# Side-chain swaps in a nanobody against UPF0225 protein F945_00231

The target is the UPF0225 family protein F945_00231. Its site combines a helical face bearing acidic and nonpolar side chains, neighboring strands with aromatic and charged residues, and loops that include the end of the chain.

Target sequence: MPIQSCPCGGAEYARCCQPLHLGQAHAVTAEQLMRSRYSAFALAQIDYIVQTTAIAQQATLDRAAITDWSQSNRWLGLEVLQTNEQLDKHHALVEFRAHYDDGQPQQHHERSYFVRLDEHWFFLDPTTTGLPTMKQPCVCGSLKKFKHCCAQYL

Starting nanobody (VHH) sequence: QWQLVESGGGLVQAGGSLRLSCTASGFTRKIYIMGWYRQTAGNEREWVAFITISGITNYADSVKGRFTISRDNAKNTVYLQMNSLKPEDTAVYYCAASSHVAGGKADELIQYWGQGTPVTVSS

Co-folded model of the target and the binder:
Amino acid sequence: MPIQSCPCGGAEYARCCQPLHLGQAHAVTAEQLMRSRYSAFALAQIDYIVQTTAIAQQATLDRAAITDWSQSNRWLGLEVLQTNEQLDKHHALVEFRAHYDDGQPQQHHERSYFVRLDEHWFFLDPTTTGLPTMKQPCVCGSLKKFKHCCAQYL
Amino acid sequence: QWQLVESGGGLVQAGGSLRLSCTASGFTRKIYIMGWYRQTAGNEREWVAFITISGITNYADSVKGRFTISRDNAKNTVYLQMNSLKPEDTAVYYCAASSHVAGGKADELIQYWGQGTPVTVSS
């Protein structure tokens, strides 16, 4: 196997995102999670993308679309622009620019929000169906009311 | 050059129905999400509904049960069937599209906007 640079711009894949993709470690910061998810899109690690999305959102993800977008693009690079690992006790922001080629060079600028539950970070996906009402339990799995937890980031 | 072309807007009495269409053309990449936003004067655009390339739908609470979004991938066309229309549905309706599968906040997901089609619901 050739030595492979990590798609996220870190060191060699085997020492950067691969341990996270294999479940040997988990992301300790939202930035690390975001970088590992970018690498997962670049390497078509679809189960990892699903597993790192907020717990109540996982079953409603469009896995076929995620797979197609991952496999249809050549992933060119990632720039982390800013992070705020403590928006509040359990939430973080990572702002980044992803570069890819879908028949021509593209870039995607995004501010992504993340929630921490029991030492694990999860991506908050604003595109999933079936968001709870404001008084129902939050998508993150904490059992807090949605209004008082993740709703402001969705 | 890409285009999003809306049709089907107009004047309708309360309780009536309209069907909006939006056809995407000239795109060199797949459109994974299509949908509709609306805007009244002096307010921000409000999302209404969207549908993914696989047919997964989501609706704003204010339109659930009255509006139905559907998509014909072969024609790159999205439809919004608007039933039981109310005067508060009066707005300019914008076709919206994204070649991304995931994004940050919902309003940052949309990359492409149509010109808008006015809908007026009279009492």

All structures and effects on binding described here are computed, not measured. Residues are numbered sequentially along each chain, without an antibody numbering scheme.

In the starting complex, the binder's CDR1 loop forms salt bridges with target D68 and D102, and CDR2 hydrogen-bonds to target D62. CDR3 stretches from the helix carrying target W69 to the strand carrying E110 and R111. Each round is made from, and compared with, the best design so far.

## CDR3 at the helical face and the target's C-terminus

Round 1 makes the swap S99V, which is predicted to be tolerated, with computed binding about level. Binder S99 hydrogen-bonds to target W69 through its backbone, whereas valine only grazes that residue. The bond appears to be dispensable, but the swap brings no clear gain and serine stays.

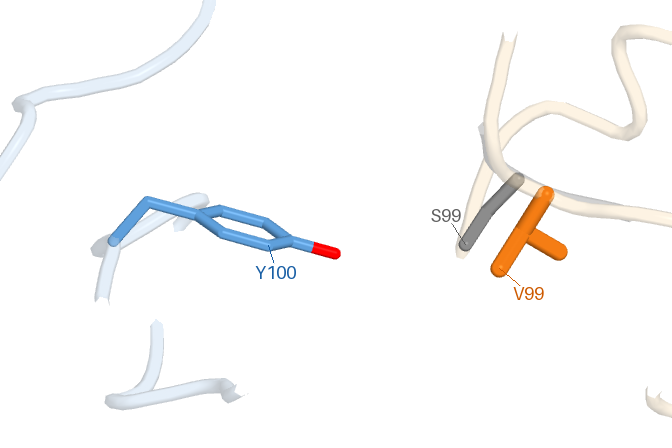
S99V is shown near target Y100, with the old side chain gray, the new one orange and the target blue, as in all close-ups. Each close-up shows one of several predicted models, with close polar atoms joined by dashes; a bond that most other predictions lack is treated as absent in the text.

In round 2, A106R is predicted to be advantageous and is carried forward. Alanine scarcely reaches target P126, while the longer arginine lies against both P126 and the terminal L154. Elsewhere, binder T57 gains a backbone hydrogen bond to target T129, and binder G104 loses one to target E110. No salt bridge appears for the arginine, so its reach may matter more than its charge.

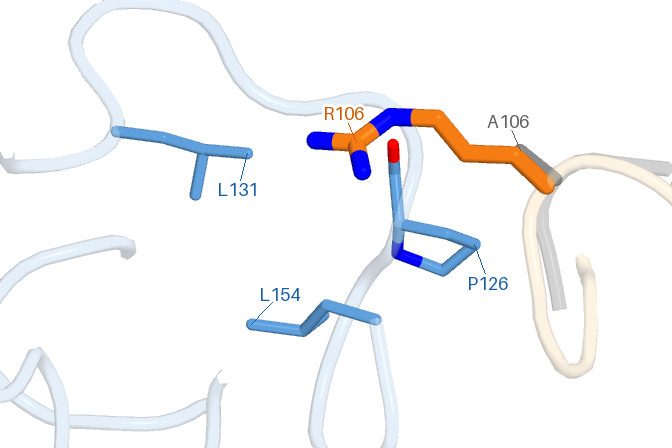
A106R is shown with target P126, L131 and L154.

Round 3 combines H100V and V101L, and computed binding goes up. Valine keeps the histidine's contact with target W69 and H108 but cannot form its hydrogen bond to H108. Leucine meets the same target residues as its predecessor: A65, I66 and W69. A closer nonpolar fit around W69 is plausible, although neither swap can be credited alone. Both join the best design so far.

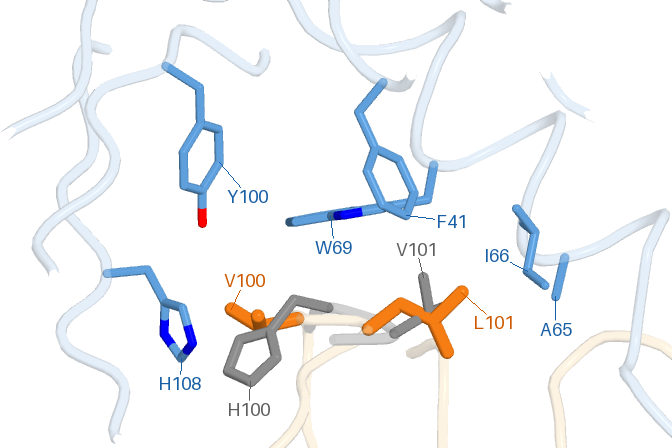
H100V and V101L appear among target F41, A65, I66, W69, Y100 and H108.

## CDR1 and CDR2 at the acidic residues

Round 4 introduces Y32L and S54F, a pair predicted to be severely damaging. Binder Y32 in CDR1 rests against target D68 and W69 and hydrogen-bonds to D68, while S54 in CDR2 hydrogen-bonds to target D62. Both swaps remove a hydroxyl suited to an aspartate partner, which may explain the loss. The variant cannot be placed reliably on the target, so its contacts are unknown, and it is set aside.

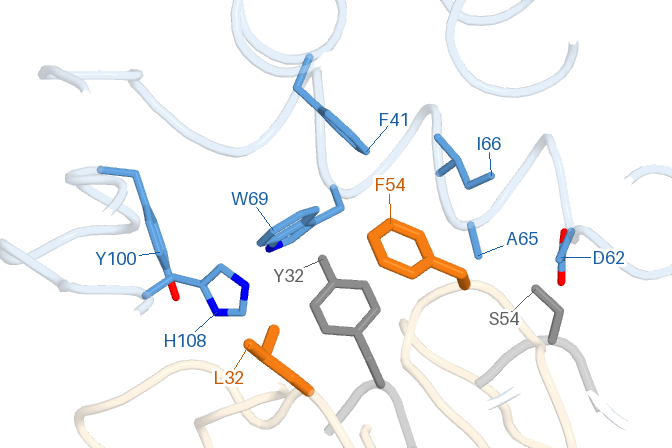
Y32L and S54F are shown with target residues including D62, A65 and W69.

## CDR3 along the strands and adjoining loops

With V100Y and G103Y in round 5, computed binding goes down sharply. The binder's new Y100 stays against target W69 and H108 and adds a hydrogen bond to H108. Binder Y103 preserves the glycine's backbone bond to target E110 and reaches F123 and T127. However, binder R29 and K30 lose hydrogen bonds, and K105 leaves target L154. The rings may gain local contact at the expense of the wider fit, and neither is kept.

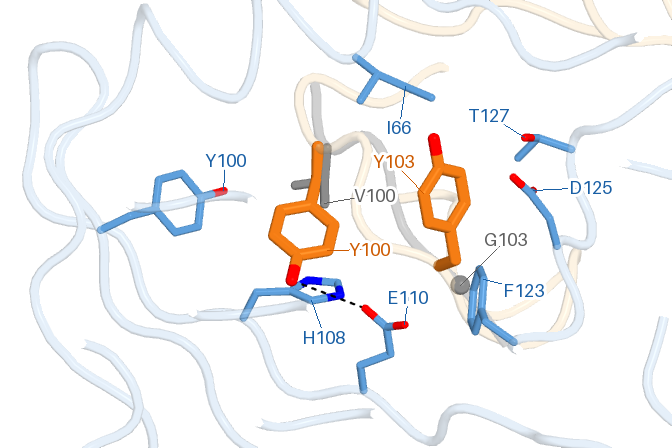
V100Y and G103Y are shown with target Y100, H108, E110, F123 and T127.

The round 6 swaps, E108V and L109F, are predicted to be damaging and are dropped. Binder E108 forms a salt bridge with target R111, whereas valine finds no lasting partner. Phenylalanine covers target P126 and T127 much as leucine does. The missing charge pair is the likelier cause, though the swaps are not tested separately.

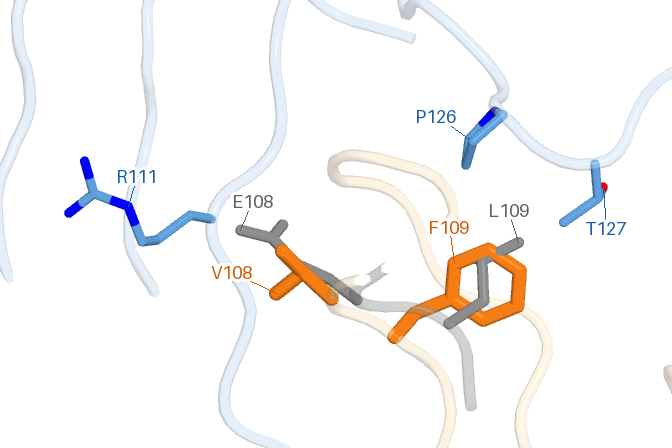
E108V and L109F appear beside target R111, P126 and T127.

Round 7 pairs I56L in CDR2 with A102H in CDR3, and the combination is predicted to be advantageous. Binder A102 leans only on target H108. Histidine hydrogen-bonds to target R37 and E110, fits against F41, W69 and F123, and makes a backbone hydrogen bond to H108. A ring that can both donate and accept hydrogen bonds seems well matched to this aromatic, charged pocket. Binder L56 keeps the isoleucine's contact with target D62 but not with T129. The contacts point toward the histidine without isolating its effect, and both swaps are carried forward.

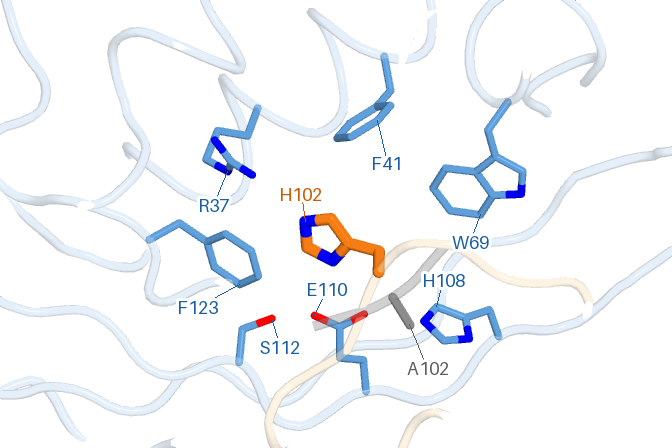
A102H is shown among target R37, F41, W69, H108, E110 and F123.

In round 8, K105M and E108D send computed binding far down. Binder K105 lies along target Y113, Y153 and L154 and hydrogen-bonds to the backbone of Q152; methionine merely brushes P126 and L131. Aspartate retains the charge at binder position 108 but loses the salt bridge to target R111, perhaps because it is shorter. Binder H102 and G103 also lose their hydrogen bonds to target E110, suggesting a wider disturbance of CDR3. Neither swap is retained.

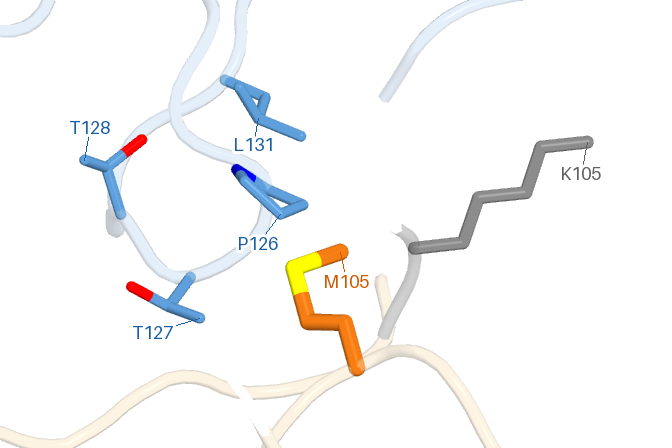
K105M is shown near target P126, T127, T128 and L131, with the old binder overlaid on the new pose.

Round 9 tests V100Y alone, and it is predicted to be damaging. Tyrosine and valine both sit against target W69 and H108, so the contacts do not explain the difference. A preference for a compact side chain would fit this result and round 3, and valine stays.

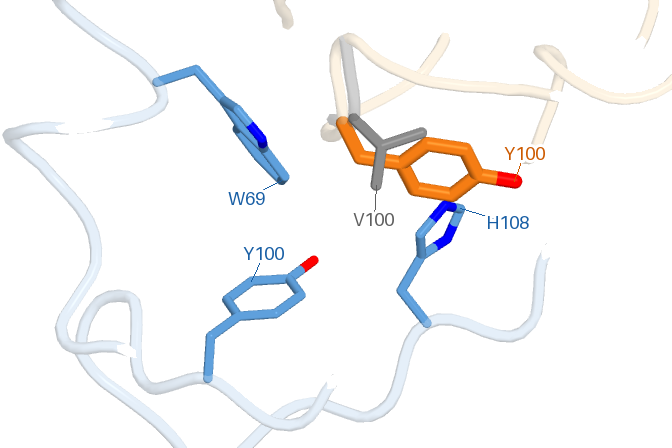
The binder swap V100Y is shown with target W69, Y100 and H108.

When V100Y is joined by G104W in round 10, computed binding goes down steeply. The tyrosine trades target W69 for target Y100, remains on H108 and hydrogen-bonds to the backbone of Q107. Binder G104 lightly touches a broad patch that includes target E110 through Y113, while tryptophan only skims T127. Binder H102 also loses target R37 and F41. The glycine's space may be too tight for an indole ring, and the pair is discarded.

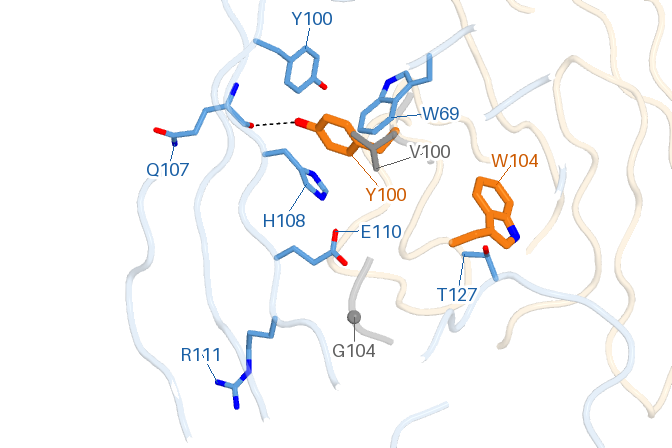
V100Y and G104W appear with target W69, Y100, Q107, H108, E110, R111 and T127.

## Contacts around the threonine-rich loop

Round 11 makes the swaps L56I and G103S, which together are predicted to be damaging. Isoleucine stays on target D62 and regains T129. Serine lacks the glycine's backbone hydrogen bond to target E110 and has only faint contact with E110, F123 and P126. Glycine may allow a loop shape that other residues disturb, but here, as in round 5, a second swap clouds the reading. Binder L56 and G103 remain.

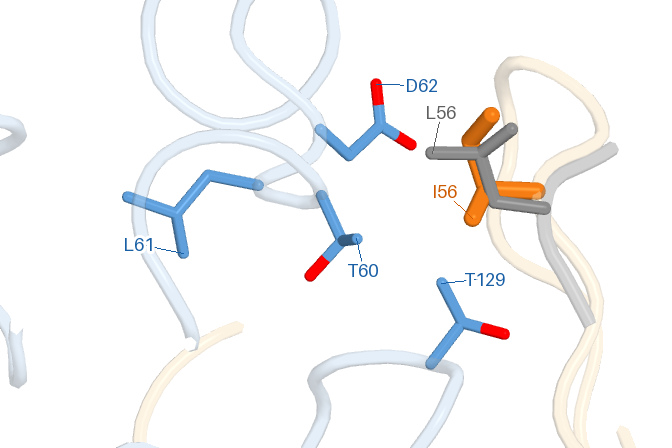
L56I is shown beside target T60, L61, D62 and T129.

For I33L and L109H in round 12, the predicted effect is strongly damaging. Binder I33 in CDR1 rests on target T127, which leucine hardly reaches. Binder L109 covers target P126 and T127, while the more polar histidine keeps only T127. Binder H102 also loses its contact with target W69 and its hydrogen bond to E110. Looser packing on this loop may unsettle the nearby pocket, and neither swap is adopted.

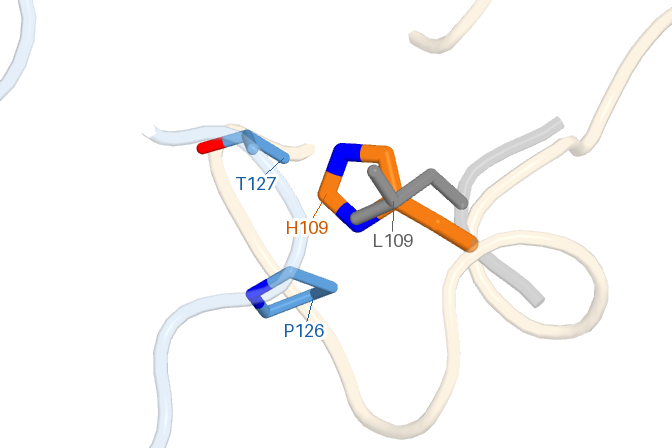
L109H is shown with target P126 and T127.

## The pocket beside target W69 and its surroundings

Round 13 combines R29I with H102L, and computed binding goes down by a wide margin. Binder R29 forms a salt bridge with target D102, hydrogen-bonds to target Y100 and lies against Q106. Binder H102 supplies the hydrogen bonds to target R37 and E110. Aliphatic side chains cannot reproduce these polar interactions, a plausible cause of the loss. The prediction gives no dependable arrangement in which to check this, and the variant is dropped.

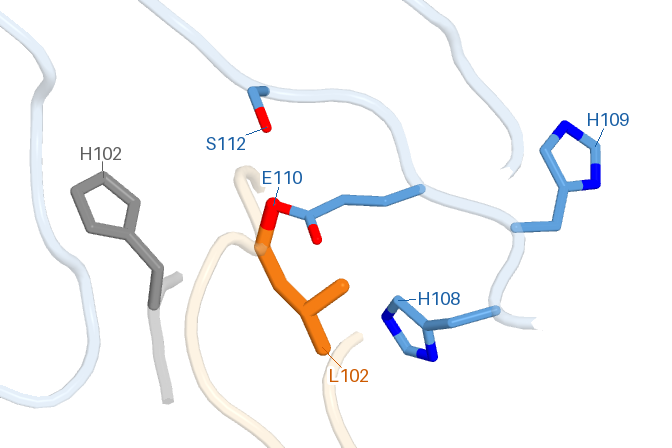
H102L is shown near target H108, H109, E110 and S112, with the old binder superimposed on the new pose.

K30H and L101W, in round 14, are predicted to be highly damaging. Histidine replaces the lysine's salt bridge to target D68 with a hydrogen bond. Tryptophan keeps the leucine's contacts with target A65, I66 and W69 and extends to D62 and T127. The lost charge pairing, crowding by the larger ring, or both could outweigh the added contact. The best design so far is unchanged.

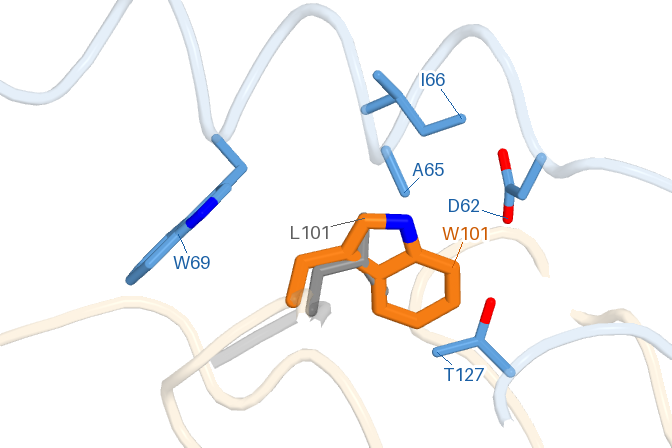
L101W appears among target D62, A65, I66, W69 and T127.

Round 15 brings H102L together with E108W, and computed binding goes down heavily. Leucine settles against target F41, W69, F96 and H108 but makes none of the histidine's hydrogen bonds. Tryptophan lies against target R111 in place of the glutamate's salt bridge. Packing seems a poor substitute for polar pairing at one or both positions, and the swaps are left behind.

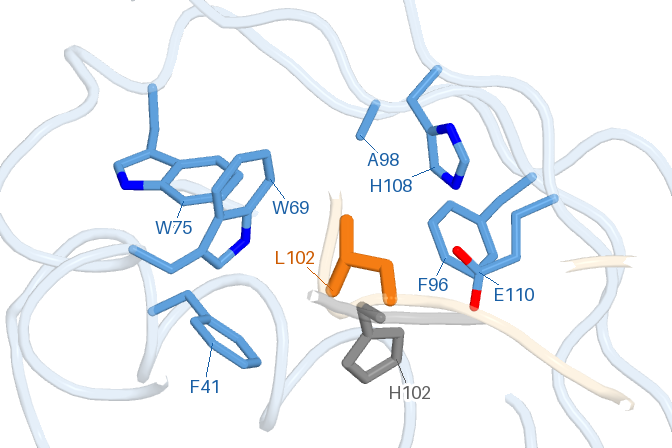
H102L is shown with target F41, W69, F96, H108 and E110.

In round 16, the single swap R106G is predicted to be very damaging. By this stage binder R106 has only glancing contact with target P126, L131 and L154, and glycine has no stable contact. That small difference hardly explains so large a loss. However, binder H102 also loses its hydrogen bonds to target R37 and E110, suggesting that a flexible glycine lets CDR3 slip out of position. Arginine is retained.

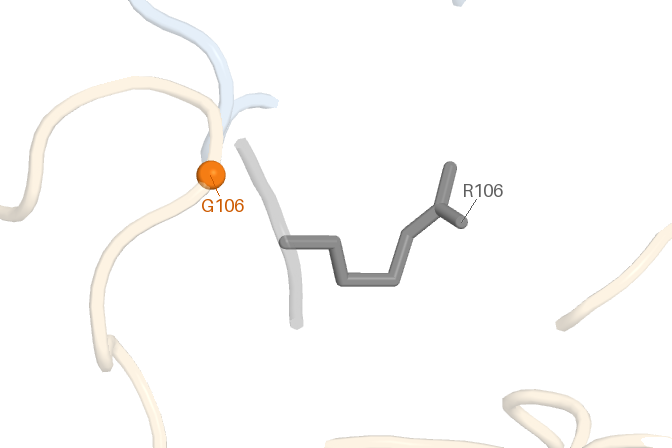
R106G is shown with the old binder overlaid on the new pose and no target residue near enough to draw.

Round 17 makes the swap H102M, and computed binding goes down. Methionine touches target W69, F96 and H108 but gives up the histidine's hydrogen bonds and its contacts with F41 and F123. Because this swap stands alone, it supports the inference that the pocket favors a polar ring over a flexible nonpolar chain. Histidine stays.

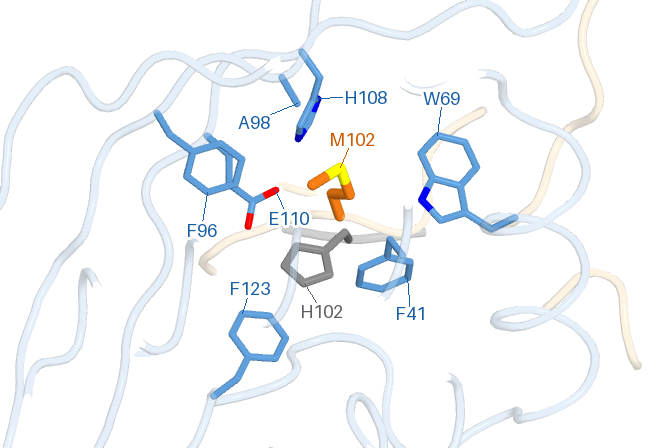
H102M is shown among target F41, W69, F96, H108, E110 and F123.

## The whole interface

The best design overall is that of round 7, which carries I56L, H100V, V101L, A102H and A106R. Its computed binding is far above that of the start, and its interface is predicted with confidence.

Final nanobody sequence: QWQLVESGGGLVQAGGSLRLSCTASGFTRKIYIMGWYRQTAGNEREWVAFITISGLTNYADSVKGRFTISRDNAKNTVYLQMNSLKPEDTAVYYCAASSVLHGGKRDELIQYWGQGTPVTVSS

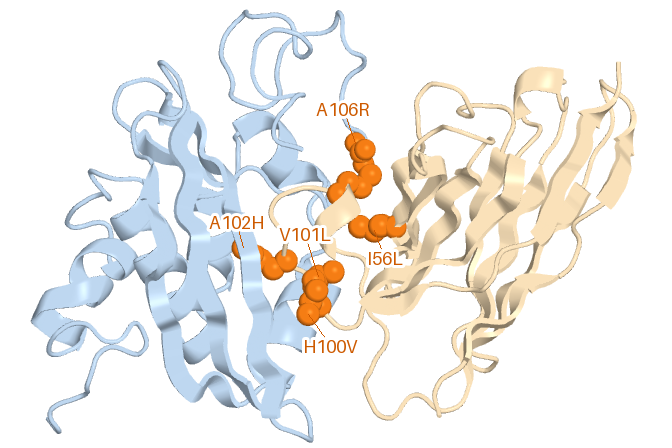
The final complex is shown with the target pale blue, the binder pale orange and the side chains that differ from the start as orange spheres.

The predictions favor an interface centered on CDR3. Binder position 102 is best served by histidine, which hydrogen-bonds to target R37 and E110 amid aromatic residues. Next to it, the moderately sized aliphatic side chains of binder V100 and L101 cover target W69 and its neighbors. Arginine is favored over alanine or glycine at binder position 106, possibly because it supports the loop.

Evidence for the other positions comes from paired swaps and is less certain. It favors glycine at binder positions 103 and 104, lysine at 105 against the target's C-terminus, and nonpolar I33 and L109 on target T127. It also favors complementary charges: binder R29 with target D102, binder K30 with target D68, and binder E108 with target R111. The hydroxyls of binder Y32 and S54 suit target D68 and D62, respectively.

The predictions argue against tyrosine at binder position 100 and, more tentatively, against large rings at 101, 103 and 104. They also disfavor trading the salt bridges or the hydrogen bonds of binder H102 for nonpolar contact, even when the replacement still lies against the target.